Engineer: The most distinctive residue of this site is a methionine in one of the target's helices, which lies against the nanobody's framework, away from the usual binding loops. The target is an SDR family NAD(P)-dependent oxidoreductase, possibly just one domain of it.

Target sequence: MTFPVLEGKVAIVTGAPMGMGESTAKLFAEAKAKVVIADFNEEKGCQVAEEIKAAGGEATFVKVDISNSEQVQEMVTFTVETYGKRVATQNMSTVT

Starting nanobody (VHH): QVQLQESGGGSVQAGGSLTLSCAASGYIDDDAVTGWFRQAPGKENEGVAAITRSDGRTTYADSVKGRFTISRDNAKDTVYLRMNSLKPEDTAIYYCASLEFYYDRGIALLYWGQGTQVTVSS

In silico complex, binder last:
Amino acid sequence: MTFPVLEGKVAIVTGAPMGMGESTAKLFAEAKAKVVIADFNEEKGCQVAEEIKAAGGEATFVKVDISNSEQVQEMVTFTVETYGKRVATQNMSTVT
Amino acid sequence: QVQLQESGGGSVQAGGSLTLSCAASGYIDDDAVTGWFRQAPGKENEGVAAITRSDGRTTYADSVKGRFTISRDNAKDTVYLRMNSLKPEDTAIYYCASLEFYYDRGIALLYWGQGTQVTVSS
């Protein structure tokens, strides 16, 4: 199944460390999305991000409690502010 | 923020039919794309079918075309997957997922349900 073209977009994928999110994050990275892996499990989330980068994709990890809607909204707002300002050199690995 | 709840899974013999439901609650974007993924033991997940909320356009994996039908009922905020002519290789956990768009559509956020098991025996 081919997803719509995500090139140039930031795709925030939750649940990546659980296999479903991992496979989906890799699919989105193959579609040329910048993938943000959002999960509470830092060790596994970082591992998935590194695997995507090793395969030539763009990915970063953000630790978030995905059951906490305020934390999810803060992560989305931060991501939009970072990309919406068109700061080409800003590193997505910065976490607030 | 959206929450998704799947139902309708179960066991059926090859050639049989099942219908899965995915009920959404919370804020649902008018342009959301809702669909089904499945994970069989020892295999990578695969997208099965998807439907747009706004105009009802559908997409199917080649492996299910002609057998599965995705539909929506926006009044109930529910998406259905009717599965006909089921085969043992359709055995998997089926997850509902919704792709929600934010902030000028520059960001896509994928939400997942908990999954429902479908088992097809010969």

Numbering runs sequentially along each chain and follows no antibody scheme. How do the two fit together?

Analyst: All structures and binding outcomes here are computed estimates, and none has been measured. That methionine, the target's Met20, is surrounded by the binder's Phe37, Gln39, Asn45, Tyr95 and Trp112. The binder's CDR3 runs alongside a target strand, making backbone hydrogen bonds with Val10 and Ile12, while its side chains reach the target's helical Phe28, Val76, Thr79 and Val80. Each design is compared with the incumbent, the best one so far.

Engineer: What happens with arginine in place of the binder's Ile107, in CDR3?

Analyst: Predicted binding is weaker. Isoleucine rests against the target's Ile12, Thr79 and Val80, whereas the arginine design cannot be placed reliably. A charged side chain probably suits this largely nonpolar patch poorly.

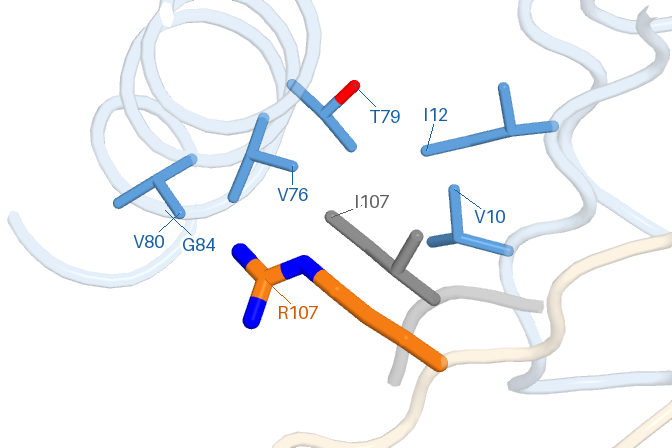
Arginine in place of Ile107 near the target's Ile12, Thr79 and Val80, with the old side chain gray, the new one orange and target residues blue. In every panel, a dashed line is a polar contact in that particular model; a bond that most other predictions lack is treated as absent in the text.

Engineer: And valine in place of Arg105, in the same loop?

Analyst: Predicted binding is about the same. Arginine only grazes the target's Lys9, and valine meets its Val80 instead. The binder's Leu99 and Phe101 also gain contacts, to no net benefit, so the incumbent stays.

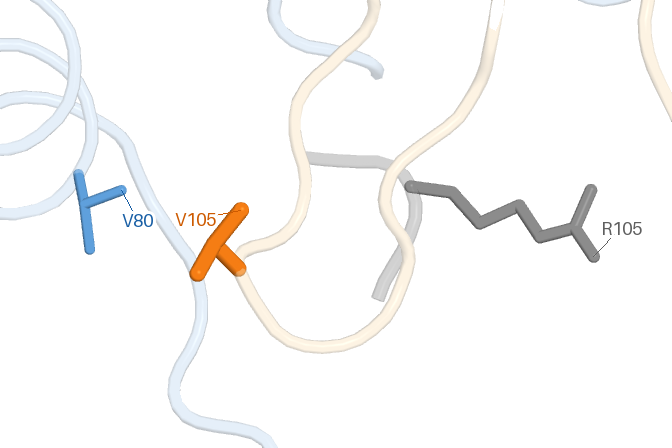
Valine in place of Arg105 beside the target's Val80, with the old binder overlaid on the new pose.

Engineer: What about tyrosine in place of Arg105?

Analyst: It leaves predicted binding essentially unchanged. The ring also reaches the target's Val80, while the framework gives up a contact with Met20 and a hydrogen bond to Thr24. In this background, position 105 seems tolerant of quite different side chains.

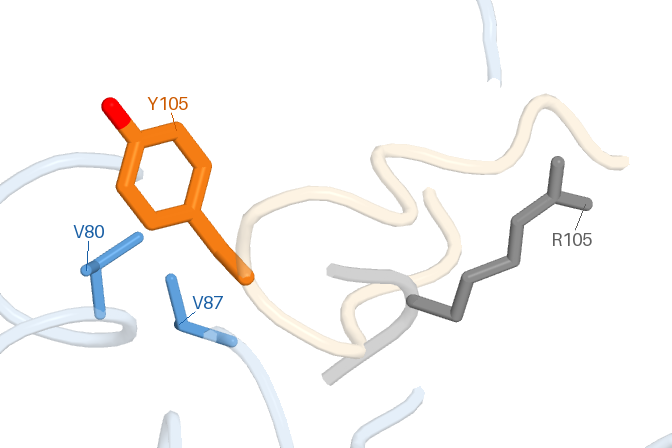
Tyrosine in place of Arg105 near the target's Val80 and Val87, with the old binder overlaid on the new pose.

Engineer: How does serine in place of Ile107 fare?

Analyst: It gives weaker predicted binding, with no dependable pose. Small, polar serine would cover little of the target's Ile12 and Val80. Together with the arginine result, this suggests that the position needs a hydrophobic side chain.

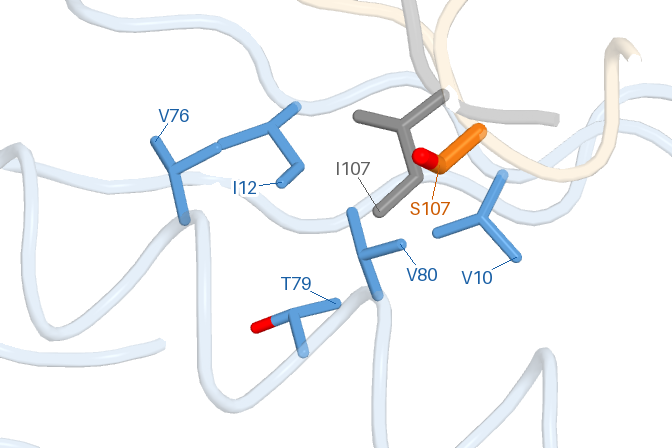
Serine in place of Ile107 near the target's Ile12, Thr79 and Val80.

Engineer: Next is glycine in place of Ala108, also in CDR3.

Analyst: Predicted binding is much stronger, and this becomes the incumbent. Both residues form backbone hydrogen bonds with the target's Val10 and Ile12. With glycine, the binder's Ile107 also reaches Val10, and the Arg105 backbone bonds to Lys9. Removing the methyl group may let the loop settle closer to the target strand.

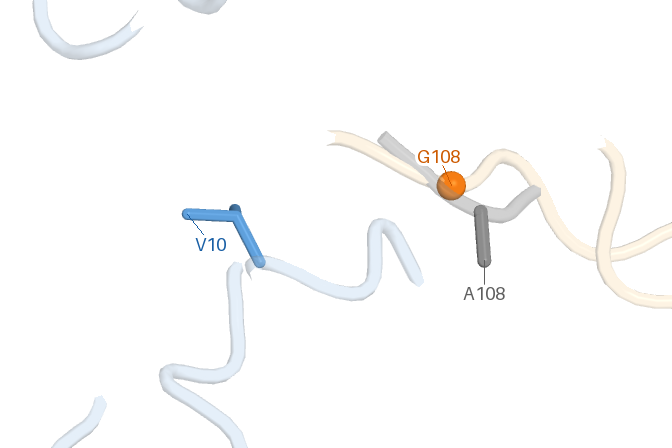
Glycine in place of Ala108 beside the target's Val10.

Engineer: What about three CDR3 substitutions together: aspartate in place of Gly106, valine in place of Ile107 and tyrosine in place of Leu109?

Analyst: The combination makes predicted binding stronger, and all three carry forward. Asp106 keeps the backbone bond to the target's Val10, adds one to Lys85, and lies against Lys9 and Lys85, whose positive charges should suit it. Val107 retains Val10, Ile12 and Val80 but lets go of Thr79. Tyr109 extends beyond Ile12 to Thr14 and Val76. Since they arrive together, none can take the credit alone.

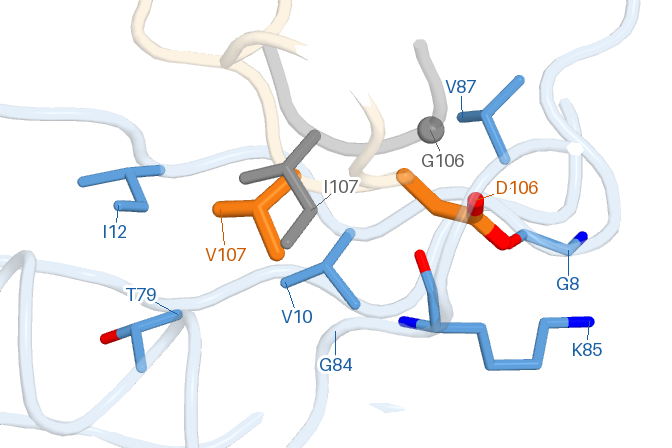
Valine in place of Ile107 and aspartate in place of Gly106, near the target's Val10, Ile12 and Lys85.

Engineer: Over in CDR2, what does leucine in place of Ala50 do?

Analyst: Predicted binding becomes much weaker. Alanine sits against the target's Phe3 and Pro4, but leucine makes no lasting contact, and the binder's Val33 and Thr52 lose their hold on that segment too. The larger side chain probably crowds out the target's N-terminal loop.

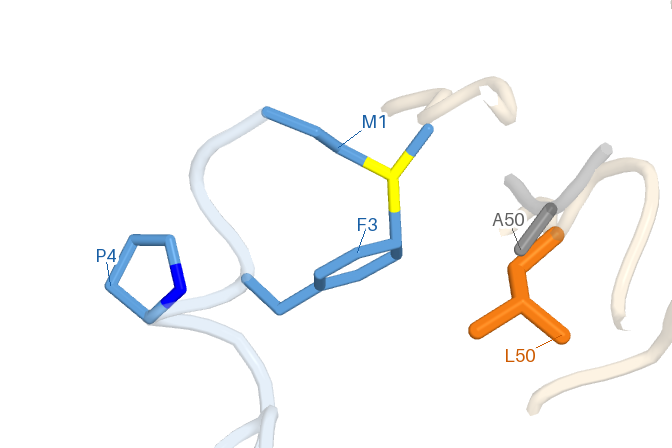
Leucine in place of Ala50 near the target's Met1, Phe3 and Pro4.

Engineer: And phenylalanine in place of Leu99, in CDR3?

Analyst: The result is much weaker predicted binding. Both side chains touch the target's Leu6, Ala11 and Phe28, but the binder's Phe37 loses Leu27 and its Leu110 loses Val13. The rigid ring may disturb the surrounding fit, although other contacts do appear.

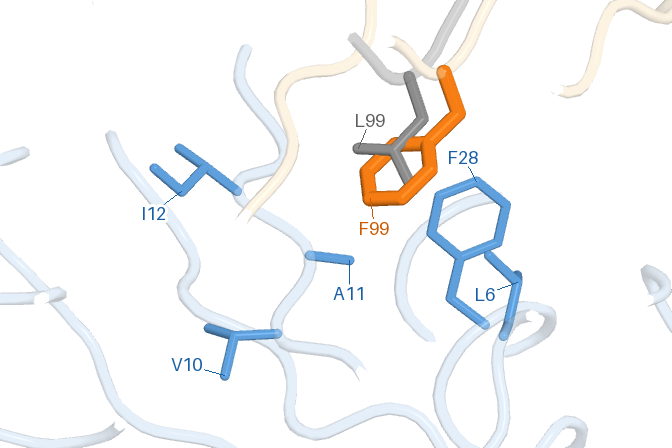
Phenylalanine in place of Leu99 among the target's Leu6, Ala11 and Phe28.

Engineer: What if alanine goes back in place of Gly108?

Analyst: Predicted binding is far weaker. The backbone bonds to the target's Val10 and Ile12 survive, but the binder's Leu99 loses Ala11 and its Thr59 loses Thr2. There seems to be too little room here for even a methyl group.

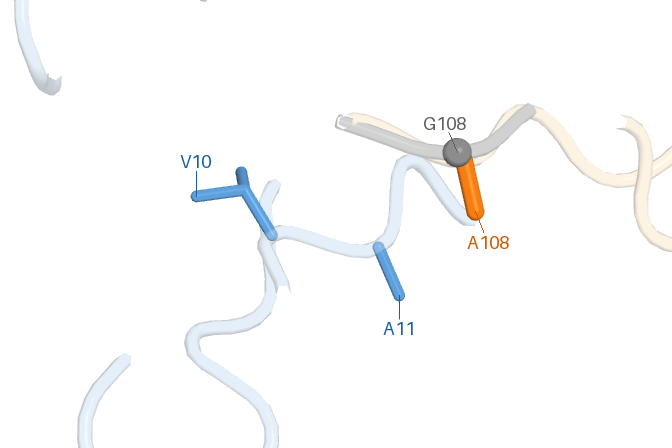
Alanine in place of Gly108 beside the target's Val10 and Ala11.

Engineer: How about tyrosine in place of Phe101, in CDR3?

Analyst: That makes predicted binding much weaker. Either ring lies against the target's Lys9, though with tyrosine the binder's Asp104 loses its backbone bond to Val87 and its Leu99 loses Leu6. The contacts do not show why one added hydroxyl costs so much.

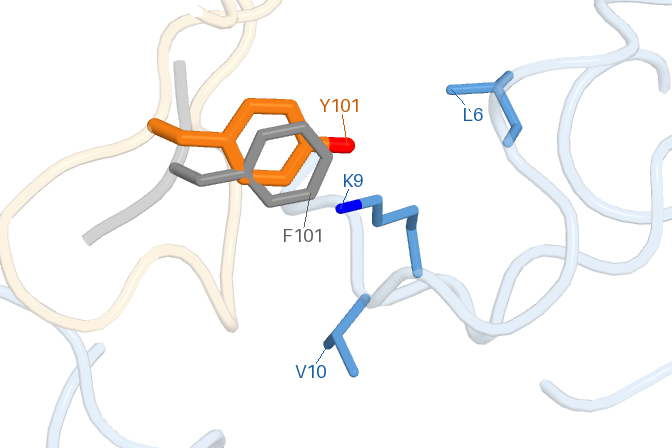
Tyrosine in place of Phe101 near the target's Leu6, Lys9 and Val10.

Engineer: Now take valine in place of Thr52 in CDR2, with leucine in place of Asp106 and glutamate in place of Gly108.

Analyst: Predicted binding is much weaker, and no trustworthy pose emerges. In the incumbent, Thr52 touches the target's Pro4, Asp106 bonds to Val10 and Lys85, and Gly108 pairs with the strand. Glutamate is a plausible culprit where even alanine is unfavorable, but this design cannot separate the three effects.

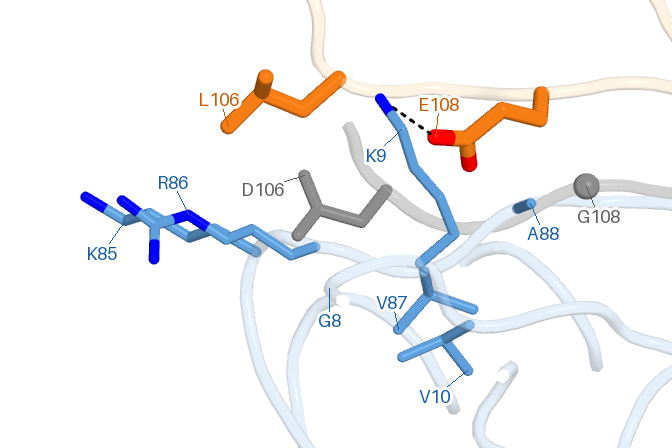
Glutamate in place of Gly108 and leucine in place of Asp106, near the target's Lys9, Val10 and Lys85.

Engineer: What does valine in place of Arg105 do in the present incumbent?

Analyst: This time predicted binding is stronger, and valine is kept. In this background, arginine bonds to the target's Val80 backbone and forms a salt bridge with Glu81, but also sits close to the positive Arg86. Valine simply rests against Arg86, so relief of charge repulsion may outweigh the lost bonds. A substitution that is neutral in one background can matter once its neighbors change.

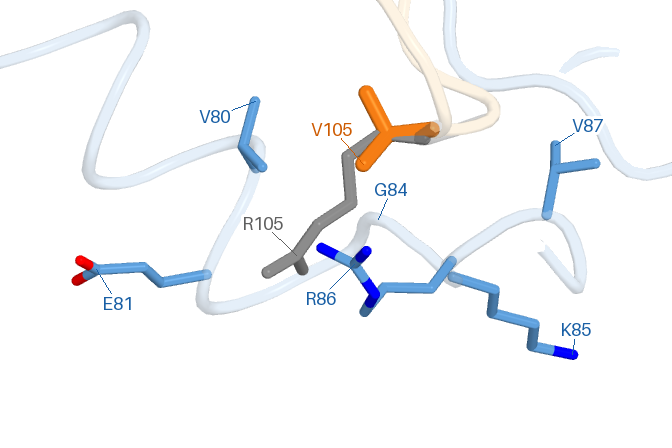
Valine in place of Arg105 near the target's Val80, Glu81 and Arg86.

Engineer: And leucine in place of Asp106, on its own?

Analyst: Predicted binding turns much weaker. Aspartate touches the target's Lys9, Gly84 and Lys85 and hydrogen-bonds to the Lys85 backbone. Leucine keeps only the backbone bond to Val10, and the binder's Val105 loses Arg86. A nonpolar side chain apparently cannot stand in for the carboxylate between these lysines.

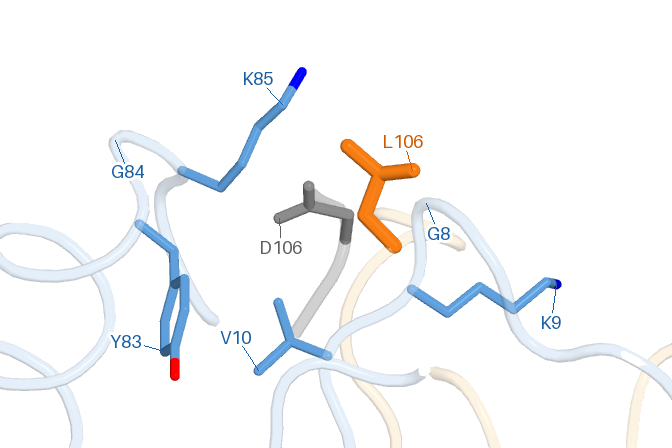
Leucine in place of Asp106 near the target's Lys9, Gly84 and Lys85.

Engineer: What about isoleucine in place of Asp104, in CDR3?

Analyst: It yields weaker predicted binding. Aspartate makes a backbone bond with the target's Val87, while isoleucine has no consistent contact, and the binder's Val105 and Asp106 lose contacts with Arg86 and Lys85. Aspartate may favor a loop shape that lines up all three.

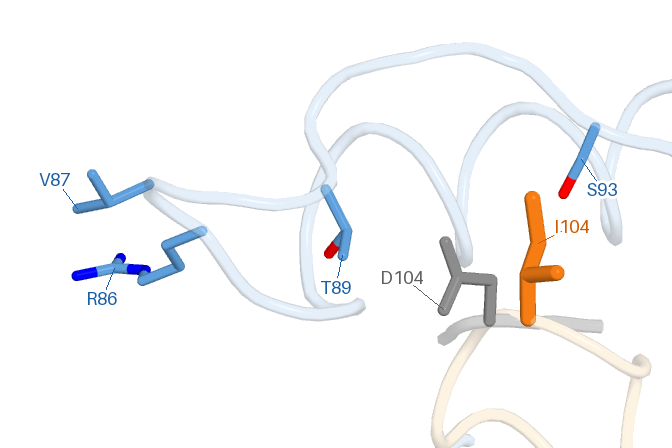
Isoleucine in place of Asp104 near the target's Arg86, Val87 and Thr89.

Engineer: How does phenylalanine in place of Tyr109 compare?

Analyst: Predicted binding is much weaker. Phenylalanine keeps tyrosine's contacts with the target's Ile12 and Thr14 and adds Val72, Met75 and Val76. However, the binder's Val105 loses Arg86, and Asp106 loses a bond to Lys85 while gaining a salt bridge with Lys9. The loop may shift, but the contacts leave the size of the loss unexplained.

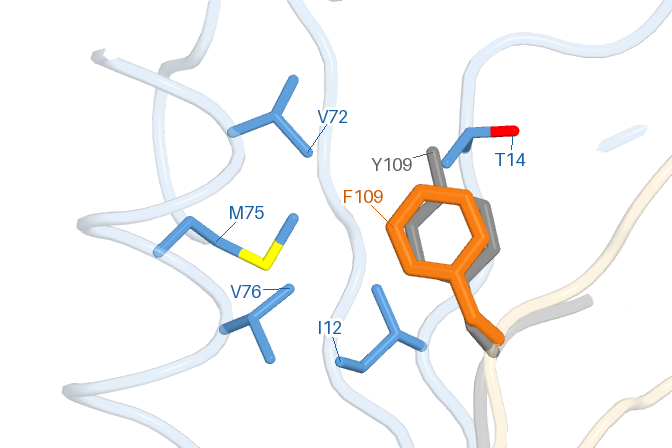
Phenylalanine in place of Tyr109 among the target's Ile12, Thr14, Val72, Met75 and Val76.

Engineer: And tyrosine in place of Asp106?

Analyst: Here predicted binding is far weaker. Like leucine, tyrosine retains only the backbone bond to the target's Val10 and gives up Lys9, Gly84 and Lys85. Its hydroxyl does not make up the difference, which suggests that aspartate's compact shape or its charge matters.

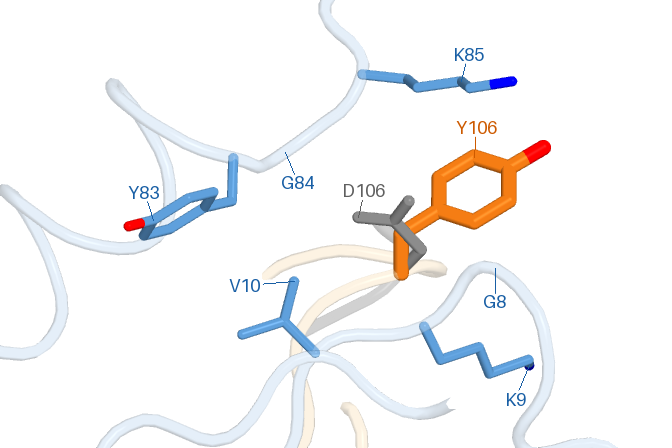
Tyrosine in place of Asp106 near the target's Lys9, Val10 and Lys85.

Engineer: What comes of alanine in place of Tyr102, in CDR3?

Analyst: Predicted binding is weaker. Tyrosine leans on the target's Val76, which alanine does not reach. The binder's Tyr103 takes over that contact, but Val105 and Asp106 lose some of theirs, so the ring may also help position the loop.

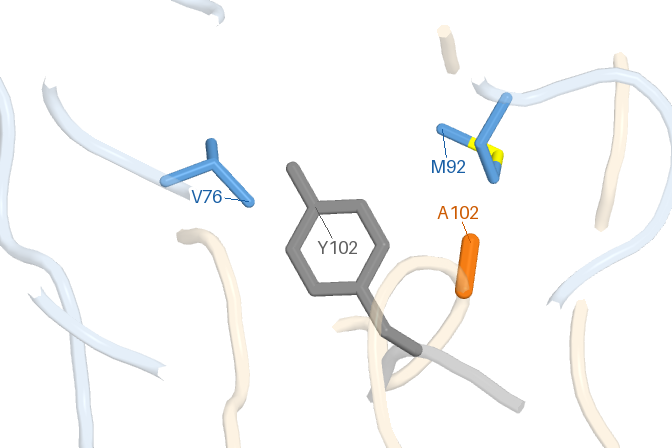
Alanine in place of Tyr102 near the target's Val76 and Met92.

Engineer: With Val105 now present, what about alanine in place of Gly108?

Analyst: Once more, predicted binding is much weaker. The backbone bonds to the target's Val10 and Ile12 persist, while the binder's Leu99 again loses Ala11 and its Val105 loses Arg86. The preference for glycine holds in this background too.

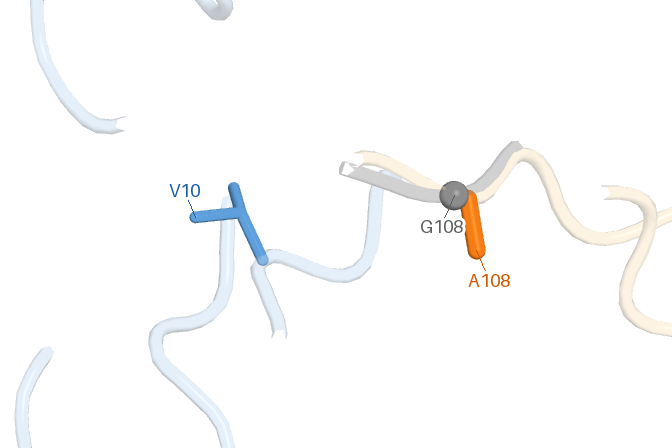
Alanine in place of Gly108 next to the target's Val10.

Engineer: What about glycine in place of both Val105 and Asp106, with isoleucine in place of Tyr109?

Analyst: Together they give weaker predicted binding. Gly105 leaves the target's Arg86 and only brushes Gly8 and Gly84. Gly106 keeps the Val10 bond but loses Lys85, and Ile109 still meets Ile12 and Thr14. Lost contact and a floppier loop could both contribute, though no single substitution can be blamed.

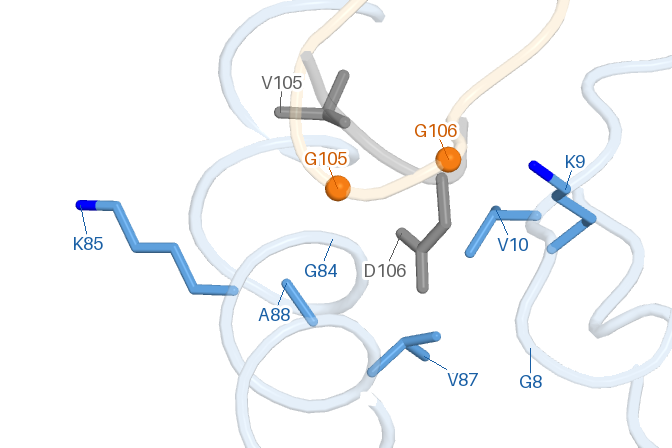
Glycine in place of both Asp106 and Val105, near the target's Gly8, Val10, Gly84 and Lys85.

Engineer: Which design is best overall?

Analyst: It is the incumbent carrying Val105, Asp106, Val107, Gly108 and Tyr109, all in CDR3. Its predicted binding is much stronger than the starting nanobody's, and its interface is modelled with confidence.

Final sequence: QVQLQESGGGSVQAGGSLTLSCAASGYIDDDAVTGWFRQAPGKENEGVAAITRSDGRTTYADSVKGRFTISRDNAKDTVYLRMNSLKPEDTAIYYCASLEFYYDVDVGYLYWGQGTQVTVSS

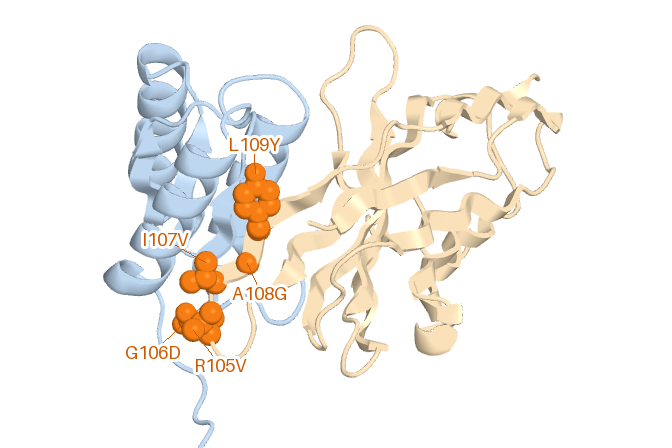
The whole final complex, with the target pale blue, the binder pale orange and side chains that differ from the start as orange spheres.

Engineer: So what does this target want from a binder?

Analyst: The predictions favor a CDR3 whose backbone pairs with the target's Val10 and Ile12 through binder positions 106, 108 and 110. Glycine at 108 is the best-supported preference. Beside it, they favor a branched hydrophobic residue at 107 against the target's Ile12 and Val80, aspartate at 106 between its Lys9 and Lys85, and, in that setting, valine over arginine at 105 next to its Arg86.

Supporting these are the binder's Asp104, Leu99, Phe101, Tyr102 and Tyr109. A small alanine at 50 leaves room for the target's N-terminal loop, and the framework's Phe37, Tyr95 and Trp112 cover its Met20, although those three are never varied.

The predictions disfavor added bulk at 50, 99 and 108, arginine or serine at 107, leucine or tyrosine at 106, isoleucine at 104 and trimming the ring at 102. Even exchanging phenylalanine and tyrosine at 101 or 109 is costly, so neither a conservative substitution nor extra contacts guarantees stronger predicted binding.